A minibinder for a MazF family transcriptional regulator

The starting design is a 64-residue minibinder of three helices, and it has no reliably predicted position on its target, a MazF family transcriptional regulator from a marine sediment metagenome.

Starting design: MTKEEVLKKADELFEEYGSPESEREDFKKFLKEEIEFMEKNGKEFKSELAILLASINNKLAKNK

Target: MELRRGHIISINKKEWQHSKSKPYRPALVVIEGKGEYTIAAPITHVKKRNKYCIEIHSPDDLVEGSLKYKVSYIKVNDTQPISNKSIRKIIGRINQEKIKEVLTILDEILEKKLIK

The two are predicted to dock like this:
């Protein structure tokens, strides 16, 4: 499985440690890993009031595949390494405009967290 | 950020969160592998390295 930035992947929810009722969750690949980890942002259908969540419309914002819900949210502020062993499959890919939006928000978050 | 600054900041994060040695070894190996890949492929270091560091910070914070 060759991952690229912008892929939407299905992962084992244990990586999020949040719920036992849903075994797998979608996530966005931000940086593809070569070894044990991939850097990914969780995707949820529950609207968050966090300003760092980006809205995705399926299929309008996808170049491949689909999401279960017409509207989903990328939790960019929760971007983190995930074990490659937790990845089940690629379920879609967002378009370049959405990738740029994600990177812009991530840069904003990094600026606030890394400036001391 | 330079690769040396990223590795130094990662060590600071591991100390701040009190990370176990196995987790530190895993993430440092990951960082070094990604940095080597970026160097071999001529990728821009600043944004990518900062993203890697912030992602590790997020994971360590959630482990607490």
């Amino acid at each position: 499985m060759e991952l690229r930035r912008g892929h939407i992947i299905s992962i084992n929810k244990k990586e999020w440690q949040h719920s036992k009722s849903k075994p797998y969750r979608p996530a966005l690949v931000v940086i593809e890993g070569k070894g044990e980890y991939t850097i990914a942002a969780p995707i949820t259908h529950v609207k968050k009031r966090n300003k760092y969540c980006i809205e995705i419309h399926s299929p309008d914002d996808l170049v491949e595949g689909s999401l279960k819900y017409k509207v989903s949210y990328i939790k960019v502020n929760d971007t983190q390494p995930i074990s490659n062993k937790s990845i089940r499959k690629i379920i879609g890919r967002i378009n370049q405009e959405k990738i740029k939006e994600v990177l812009t928000i991530l840069d904003e978050i990094l600026e606030k967290k890394l400036i001391k | 950020m330079t690769k040396e600054e990223v590795l130094k900041k990662a060590d600071e994060l591991f100390e701040e969160y009190g990370s176990p040695e196995s987790e530190r070894e895993d993430f440092k190996k990951f960082l070094k592998e990604e940095i080597e890949f970026m160097e071999k492929n001529g990728k821009e270091f600043k944004s990518e390295l900062a993203i890697l560091l912030a992602s590790i910070n997020n994971k360590l914070a959630k482990n607490k």

All structures here are computed, and the effect of each edit is inferred from the modelled interface rather than measured. Each trial is made on, and compared with, the current lead, which at first is the starting design. Edited residues always belong to the binder.

Trial 1. Phe30 to Tyr, in the second helix, is predicted to bind worse and is dropped. The edit adds a hydroxyl to a hydrophobic ring, but neither version docks convincingly, so contacts cannot explain the loss.

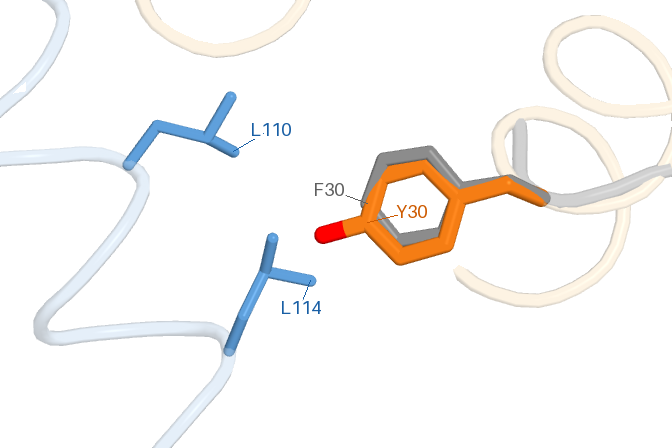
Phe30 to Tyr near target Leu110 and Leu114, with the old binder laid onto the new pose, the old side chain gray, the new one orange and target residues blue. Here and below, any dashes link polar atoms that lie close in one sampled model; the description keeps to bonds found in a majority of the models.

Trial 2. Ser55 to Asp, in the third helix, makes predicted binding worse and is set aside. A small neutral side chain becomes a charged one, and the binder's placement remains uncertain.

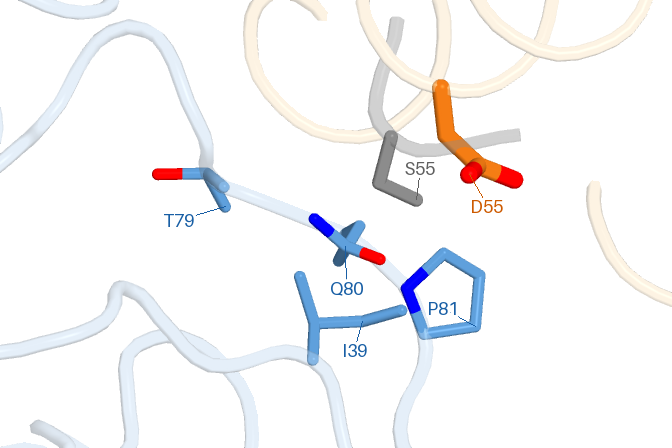
Ser55 to Asp, with target Ile39, Thr79, Gln80 and Pro81.

Trial 3. With Phe27 to Trp and Glu34 to Ala, the design is predicted to bind worse. Enlarging a ring and removing a charge on the second helix yields no dependable pose, and the starting design remains the current lead.

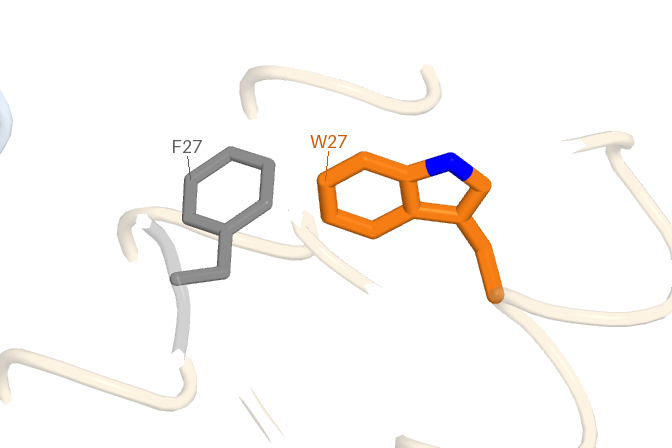
Phe27 to Trp, with the old binder laid onto the new pose and no target residue close enough to draw.

Trial 4. Ser55 to Ala is predicted to bind better and gives a new current lead. The binder now has a defined pose, with Ala55 against target Ile39 and Gln80. Only a hydroxyl has gone, which suggests that this spot prefers a small nonpolar group, as does the result with Asp. Alanine may also steady the helix.

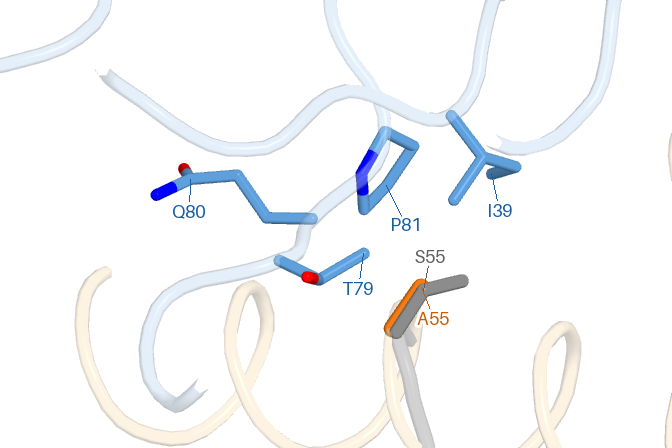
Ser55 to Ala, with target Ile39, Thr79, Gln80 and Pro81.

Trial 5. Asp26 to Ser, Glu34 to Gln, Leu52 to Val and Ala54 to Ser together give better predicted binding, and all are kept. Ser26 hydrogen-bonds to target Tyr37, where Asp only rested against it, and Ala55 gains contact with target Thr79. Position 34, however, loses its hydrogen bond to the backbone of target Lys34, and Val52 meets target Ile31 and Ile39 more lightly than Leu did. Position 54 shifts from grazing target Thr79 and Leu110 to grazing Ile109, Leu110 and Ile115. No single edit can take the credit.

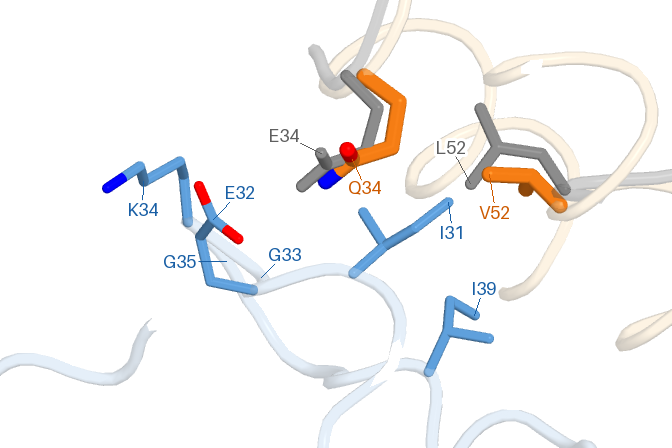
Glu34 to Gln and Leu52 to Val, with target Ile31 through Gly35 and Ile39.

Trial 6. Leu13 to Trp with Gln34 to Tyr is predicted to bind far worse, and both are discarded. Leu13, in the first helix, has no lasting target contact, while Gln34 skims target residues 31 to 34. With two bulky rings in their place the pose becomes uncertain, perhaps through crowding at the interface or within the binder.

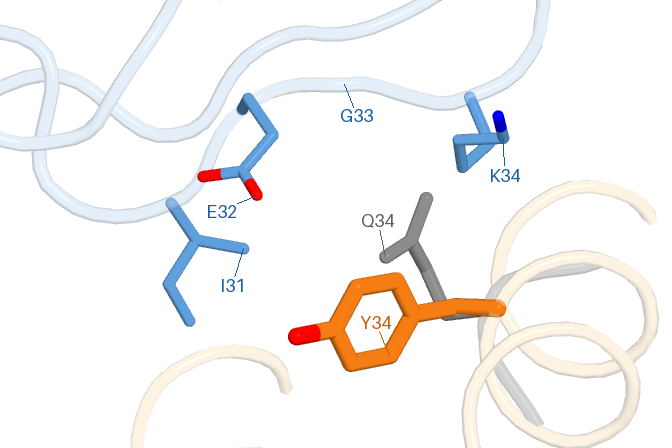
Gln34 to Tyr, with target Ile31, Glu32, Gly33 and Lys34.

Trial 7. Ile56 to Met leaves predicted binding far worse, so Ile stays. Both side chains only brush target Pro81, but the hydrogen bond from Ser26 to target Tyr37 disappears. A third-helix edit that affects a second-helix contact suggests that Ile56 helps hold the helices in register.

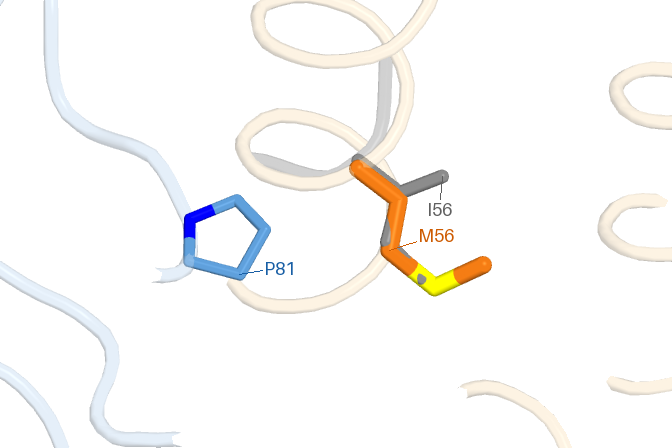
Ile56 to Met beside target Pro81.

Trial 8. After Asn57 to Asp and Asn58 to Thr, the design is predicted to bind better and becomes the current lead. Asn57 only grazed target Ile115, whereas Asp57 forms a salt bridge with target Lys113. Position 58 trades hydrogen bonds to the backbone of target Asn77 and Thr79 for packing against Asp78 and a hydrogen bond to Lys113. Binder Ser54 also bonds to that lysine, through side chain and backbone, and Phe30 settles against target Gly33. Surrounding the lysine's positive charge with oxygens plausibly outweighs the loss of a salt bridge between binder Lys59 and target Glu15.

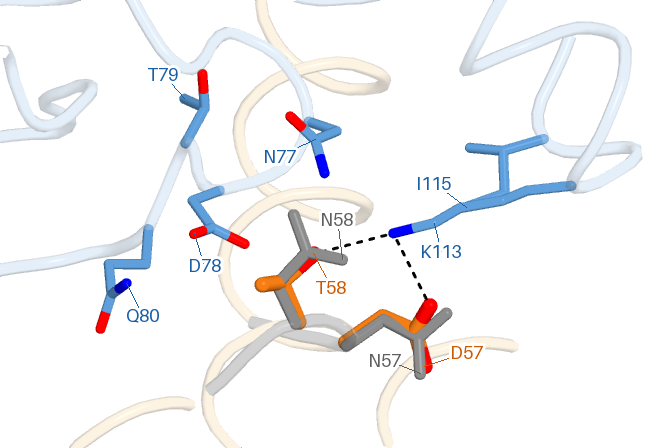
Asn57 to Asp and Asn58 to Thr, with target Asn77 through Gln80, Lys113 and Ile115.

Trial 9. Ile56 to Leu is predicted to bind worse and is not kept. The faint contact with target Pro81 persists, but Phe30 no longer packs against target Gly33. Since Leu and Met are both hydrophobic, isoleucine's particular shape, branched close to the backbone, seems to matter.

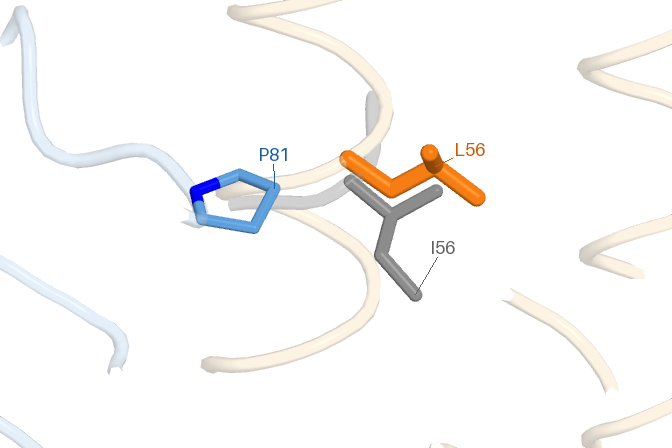
Ile56 to Leu beside target Pro81.

Trial 10. Leu13 to Ile, Glu16 to Lys and Leu49 to Met make predicted binding better and are carried forward. None of these positions holds a stable target contact before or after. Elsewhere, Gln34 gains a hydrogen bond to the backbone of target Glu32 and Val52 closes onto target Ile31 and Ile39, while Phe30 loses its packing with target Gly33. The benefit appears indirect, possibly a small shift of the helices.

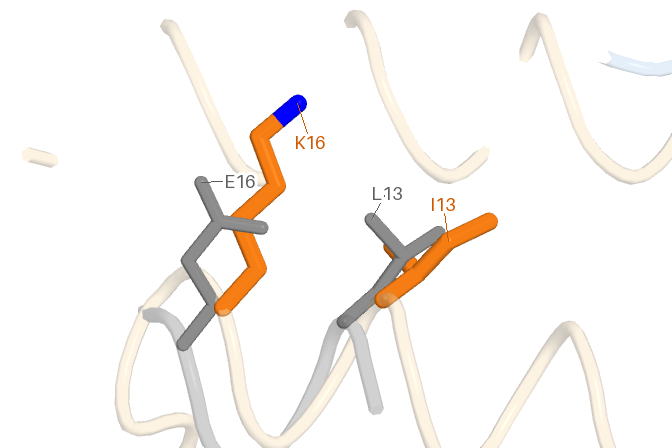
Leu13 to Ile and Glu16 to Lys, with no target residue close enough to draw.

Trial 11. Phe37 to Tyr with Ala50 to Ser is predicted to bind better, and both join the current lead. The binder's new Tyr37 still lies against target Lys34 and adds packing and a hydrogen bond with Glu32, whose carboxylate is a natural partner for a phenolic hydroxyl. Ser50 sits on target Leu110 as Ala did. The new bond is a plausible cause, though neither edit is tested alone.

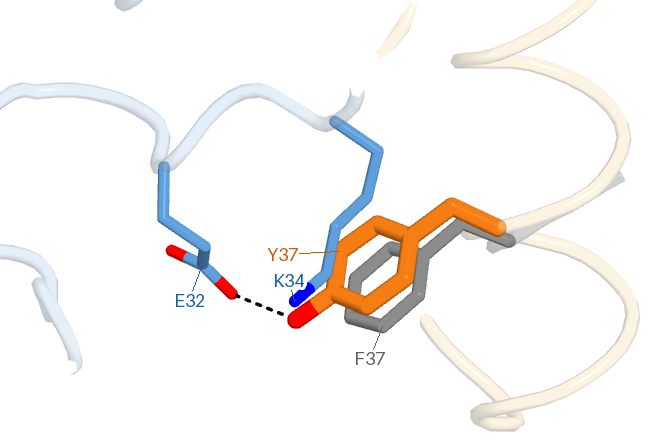
Phe37 to Tyr, with target Glu32 and Lys34.

Trial 12. Glu44 to Asp, in a loop, and Phe45 to Leu, at the start of the third helix, give better predicted binding and are retained. Neither position engages the target consistently in either form. Binder Lys43 loses a salt bridge to target Glu32, and Glu48 its packing against target Ile31, so the contacts do not explain the gain.

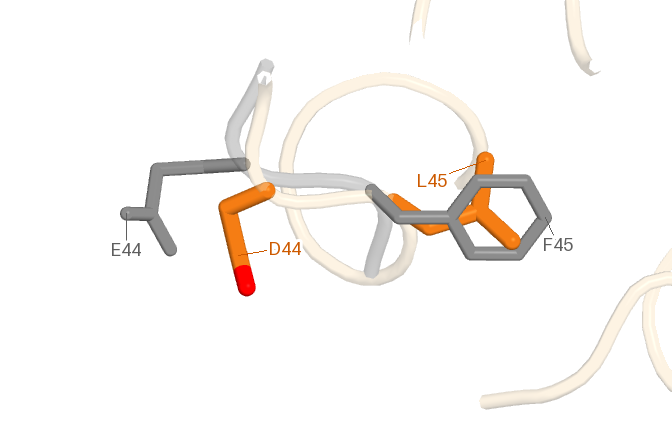
Glu44 to Asp and Phe45 to Leu, with no target residue near enough to show.

Trial 13. With Glu33 to Asp and Asn63 to Gln, the design is predicted to bind about as well, and the current lead stands. Glu33 skims target Lys34, Gly35 and Glu36, the shorter Asp reaches only Lys34, and position 63 has no regular partner either way. Little seems to depend on these marginal contacts.

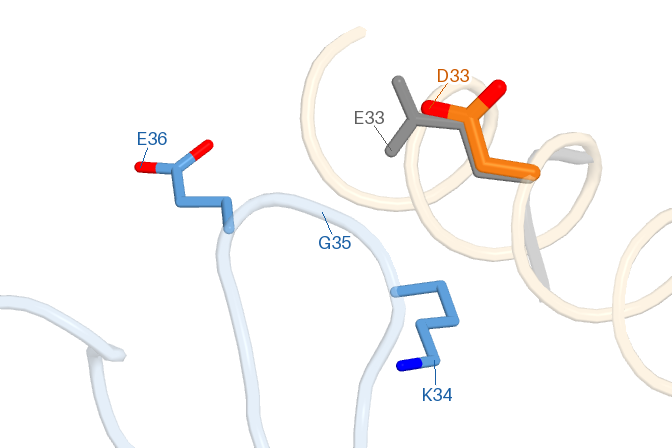
Glu33 to Asp, with target Lys34, Gly35 and Glu36.

Trial 14. Phe30 to Leu with Leu53 to Gln is predicted to bind worse and is dropped. Phe30 lies against target Tyr37 and Ile39, whereas Leu30 keeps Tyr37 but exchanges Ile39 for Pro81. Position 53 brushes target Ile115 in both designs. Hydrogen bonds from Ser26 to target Glu36 and from Gln34 to the backbone of target Lys34 vanish, and binder Met38 replaces Val52 against target Ile31. The broad ring may help seat the second helix, although the polar Gln53 could also contribute to the loss.

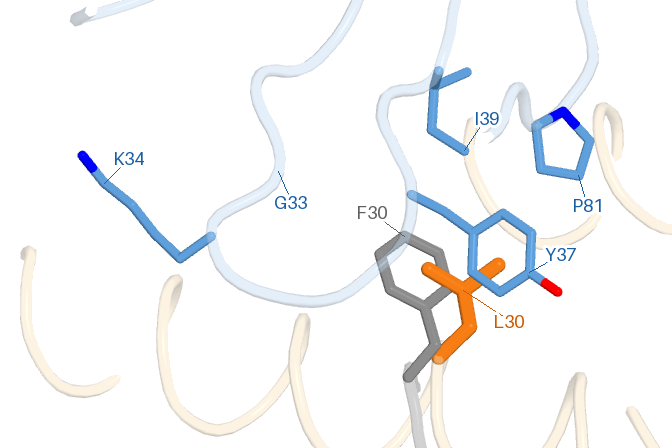
Phe30 to Leu, with target Gly33, Lys34, Tyr37, Ile39 and Pro81.

Trial 15. Leu53 to Ala, Ala55 to Met and Asp57 to Ala make predicted binding far worse, and none is kept. The binder no longer has a reliable pose. The edits remove the charge that paired with target Lys113, put a long side chain where a methyl fitted against target Ile39, Thr79 and Gln80, and shorten a residue that grazed target Ile115. Their effects cannot be separated.

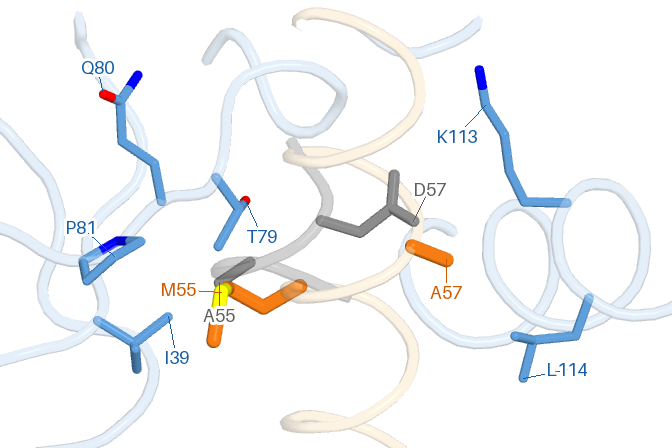
Ala55 to Met and Asp57 to Ala, with target Ile39, Thr79 through Pro81, Lys113 and Leu114.

Trial 16. Ser26 to Asp and Ile51 to Val leave predicted binding essentially unchanged and are not adopted. Asp26 loses the hydrogen bond to target Glu36, but keeps the one to target Tyr37 and adds packing there. Val51 holds target Ile31 but, one carbon shorter, gives up Leu106. Both positions appear to allow some variation.

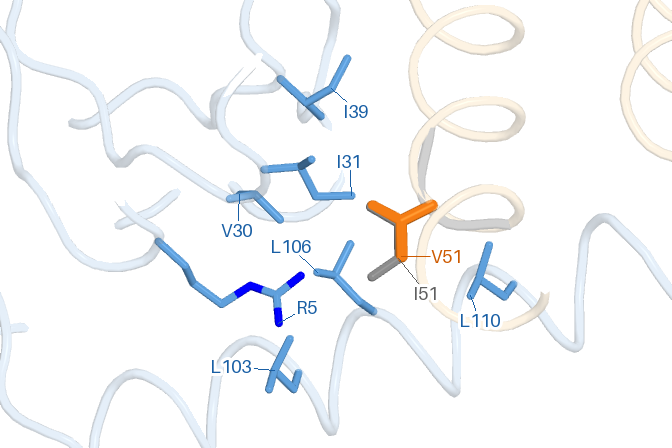
Ile51 to Val, with target residues including Ile31, Ile39, Leu106 and Leu110.

Trial 17. Glu33 to Asn with Ala55 to Gly is predicted to bind much like the current lead, which stays. Asn33 retains only the light touch on target Lys34. Gly55 loses alanine's packing and merely grazes target Thr79, Gln80 and Pro81, so smallness may count for more here than the methyl contact itself.

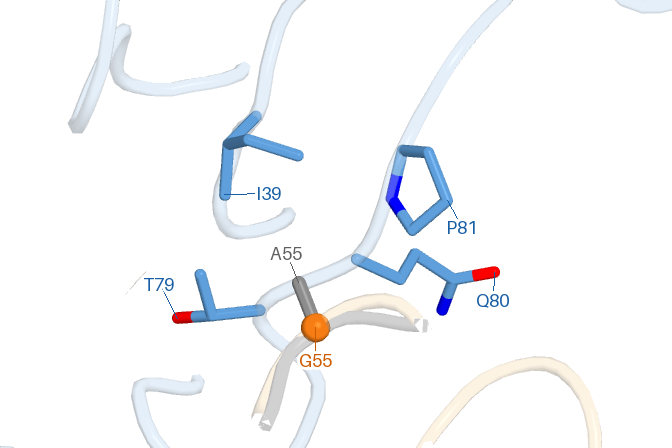
Ala55 to Gly, with target Ile39, Thr79, Gln80 and Pro81.

Trial 18. Ala55 to Tyr is predicted to bind far worse and is rejected. Alanine's fit against target Ile39, Thr79 and Gln80 gives way to an uncertain pose. This lone edit suggests that the helix lies too close to the target to admit a ring, and that bulk may also have counted against Met55.

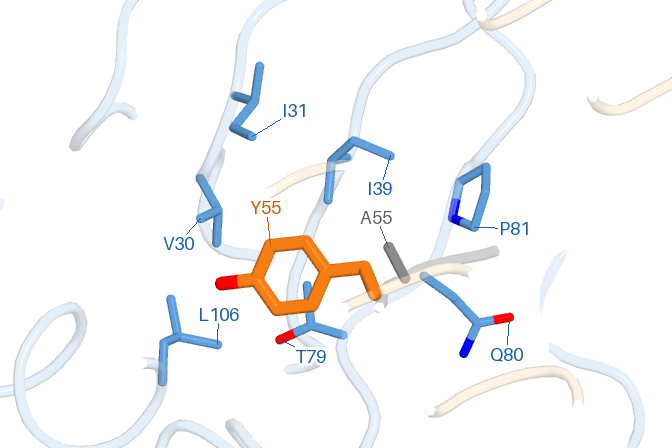
Ala55 to Tyr, with target residues including Ile31, Ile39, Thr79, Gln80 and Pro81.

The best design overall comes from trial 12 and carries the edits of trials 4, 5, 8, 10, 11 and 12. It is predicted to bind far better than the starting design, with a confidently modelled interface.

Final design: MTKEEVLKKADEIFEKYGSPESERESFKKFLKEQIEYMEKNGKDLKSEMSIVLSAIDTKLAKNK

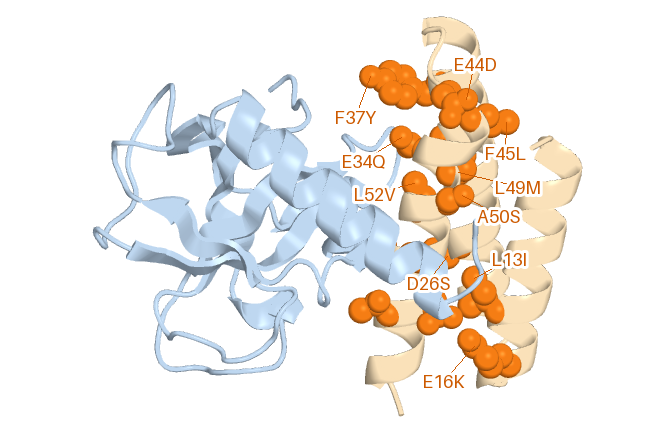
The final complex, with the target pale blue, the binder pale orange and side chains that differ from the start as orange spheres.

The predictions favor a binder that presents its second and third helices around a hydrophobic center. Position 55 needs a very small side chain without a polar group, with Ala fitting against target Ile39, Thr79 and Gln80 and Gly apparently tolerated. Branched aliphatic residues at 51 and 52 cover target Ile31, Ile39 and Leu106, while aromatic Phe27 and Phe30 rest against target Tyr37.

Around that center, the favored contacts are mostly polar. Binder Ser54, Asp57 and Thr58 converge on target Lys113. Ser26 bonds to target Glu36 and Tyr37, Gln34 to the backbone of target Glu32 and Lys34, and binder Tyr37 to target Glu32. Binder Glu48 and Lys62 pair with target Arg5 and Asp78 respectively, though no trial tests them.

The predictions argue against Asp, Ser or a bulky residue at 55, and against Met or Leu in place of Ile56, despite its slight contact with the target. With less certainty, because the edits came in groups, they also discourage a ring at 34, losing the ring at 30 and removing the charge at 57.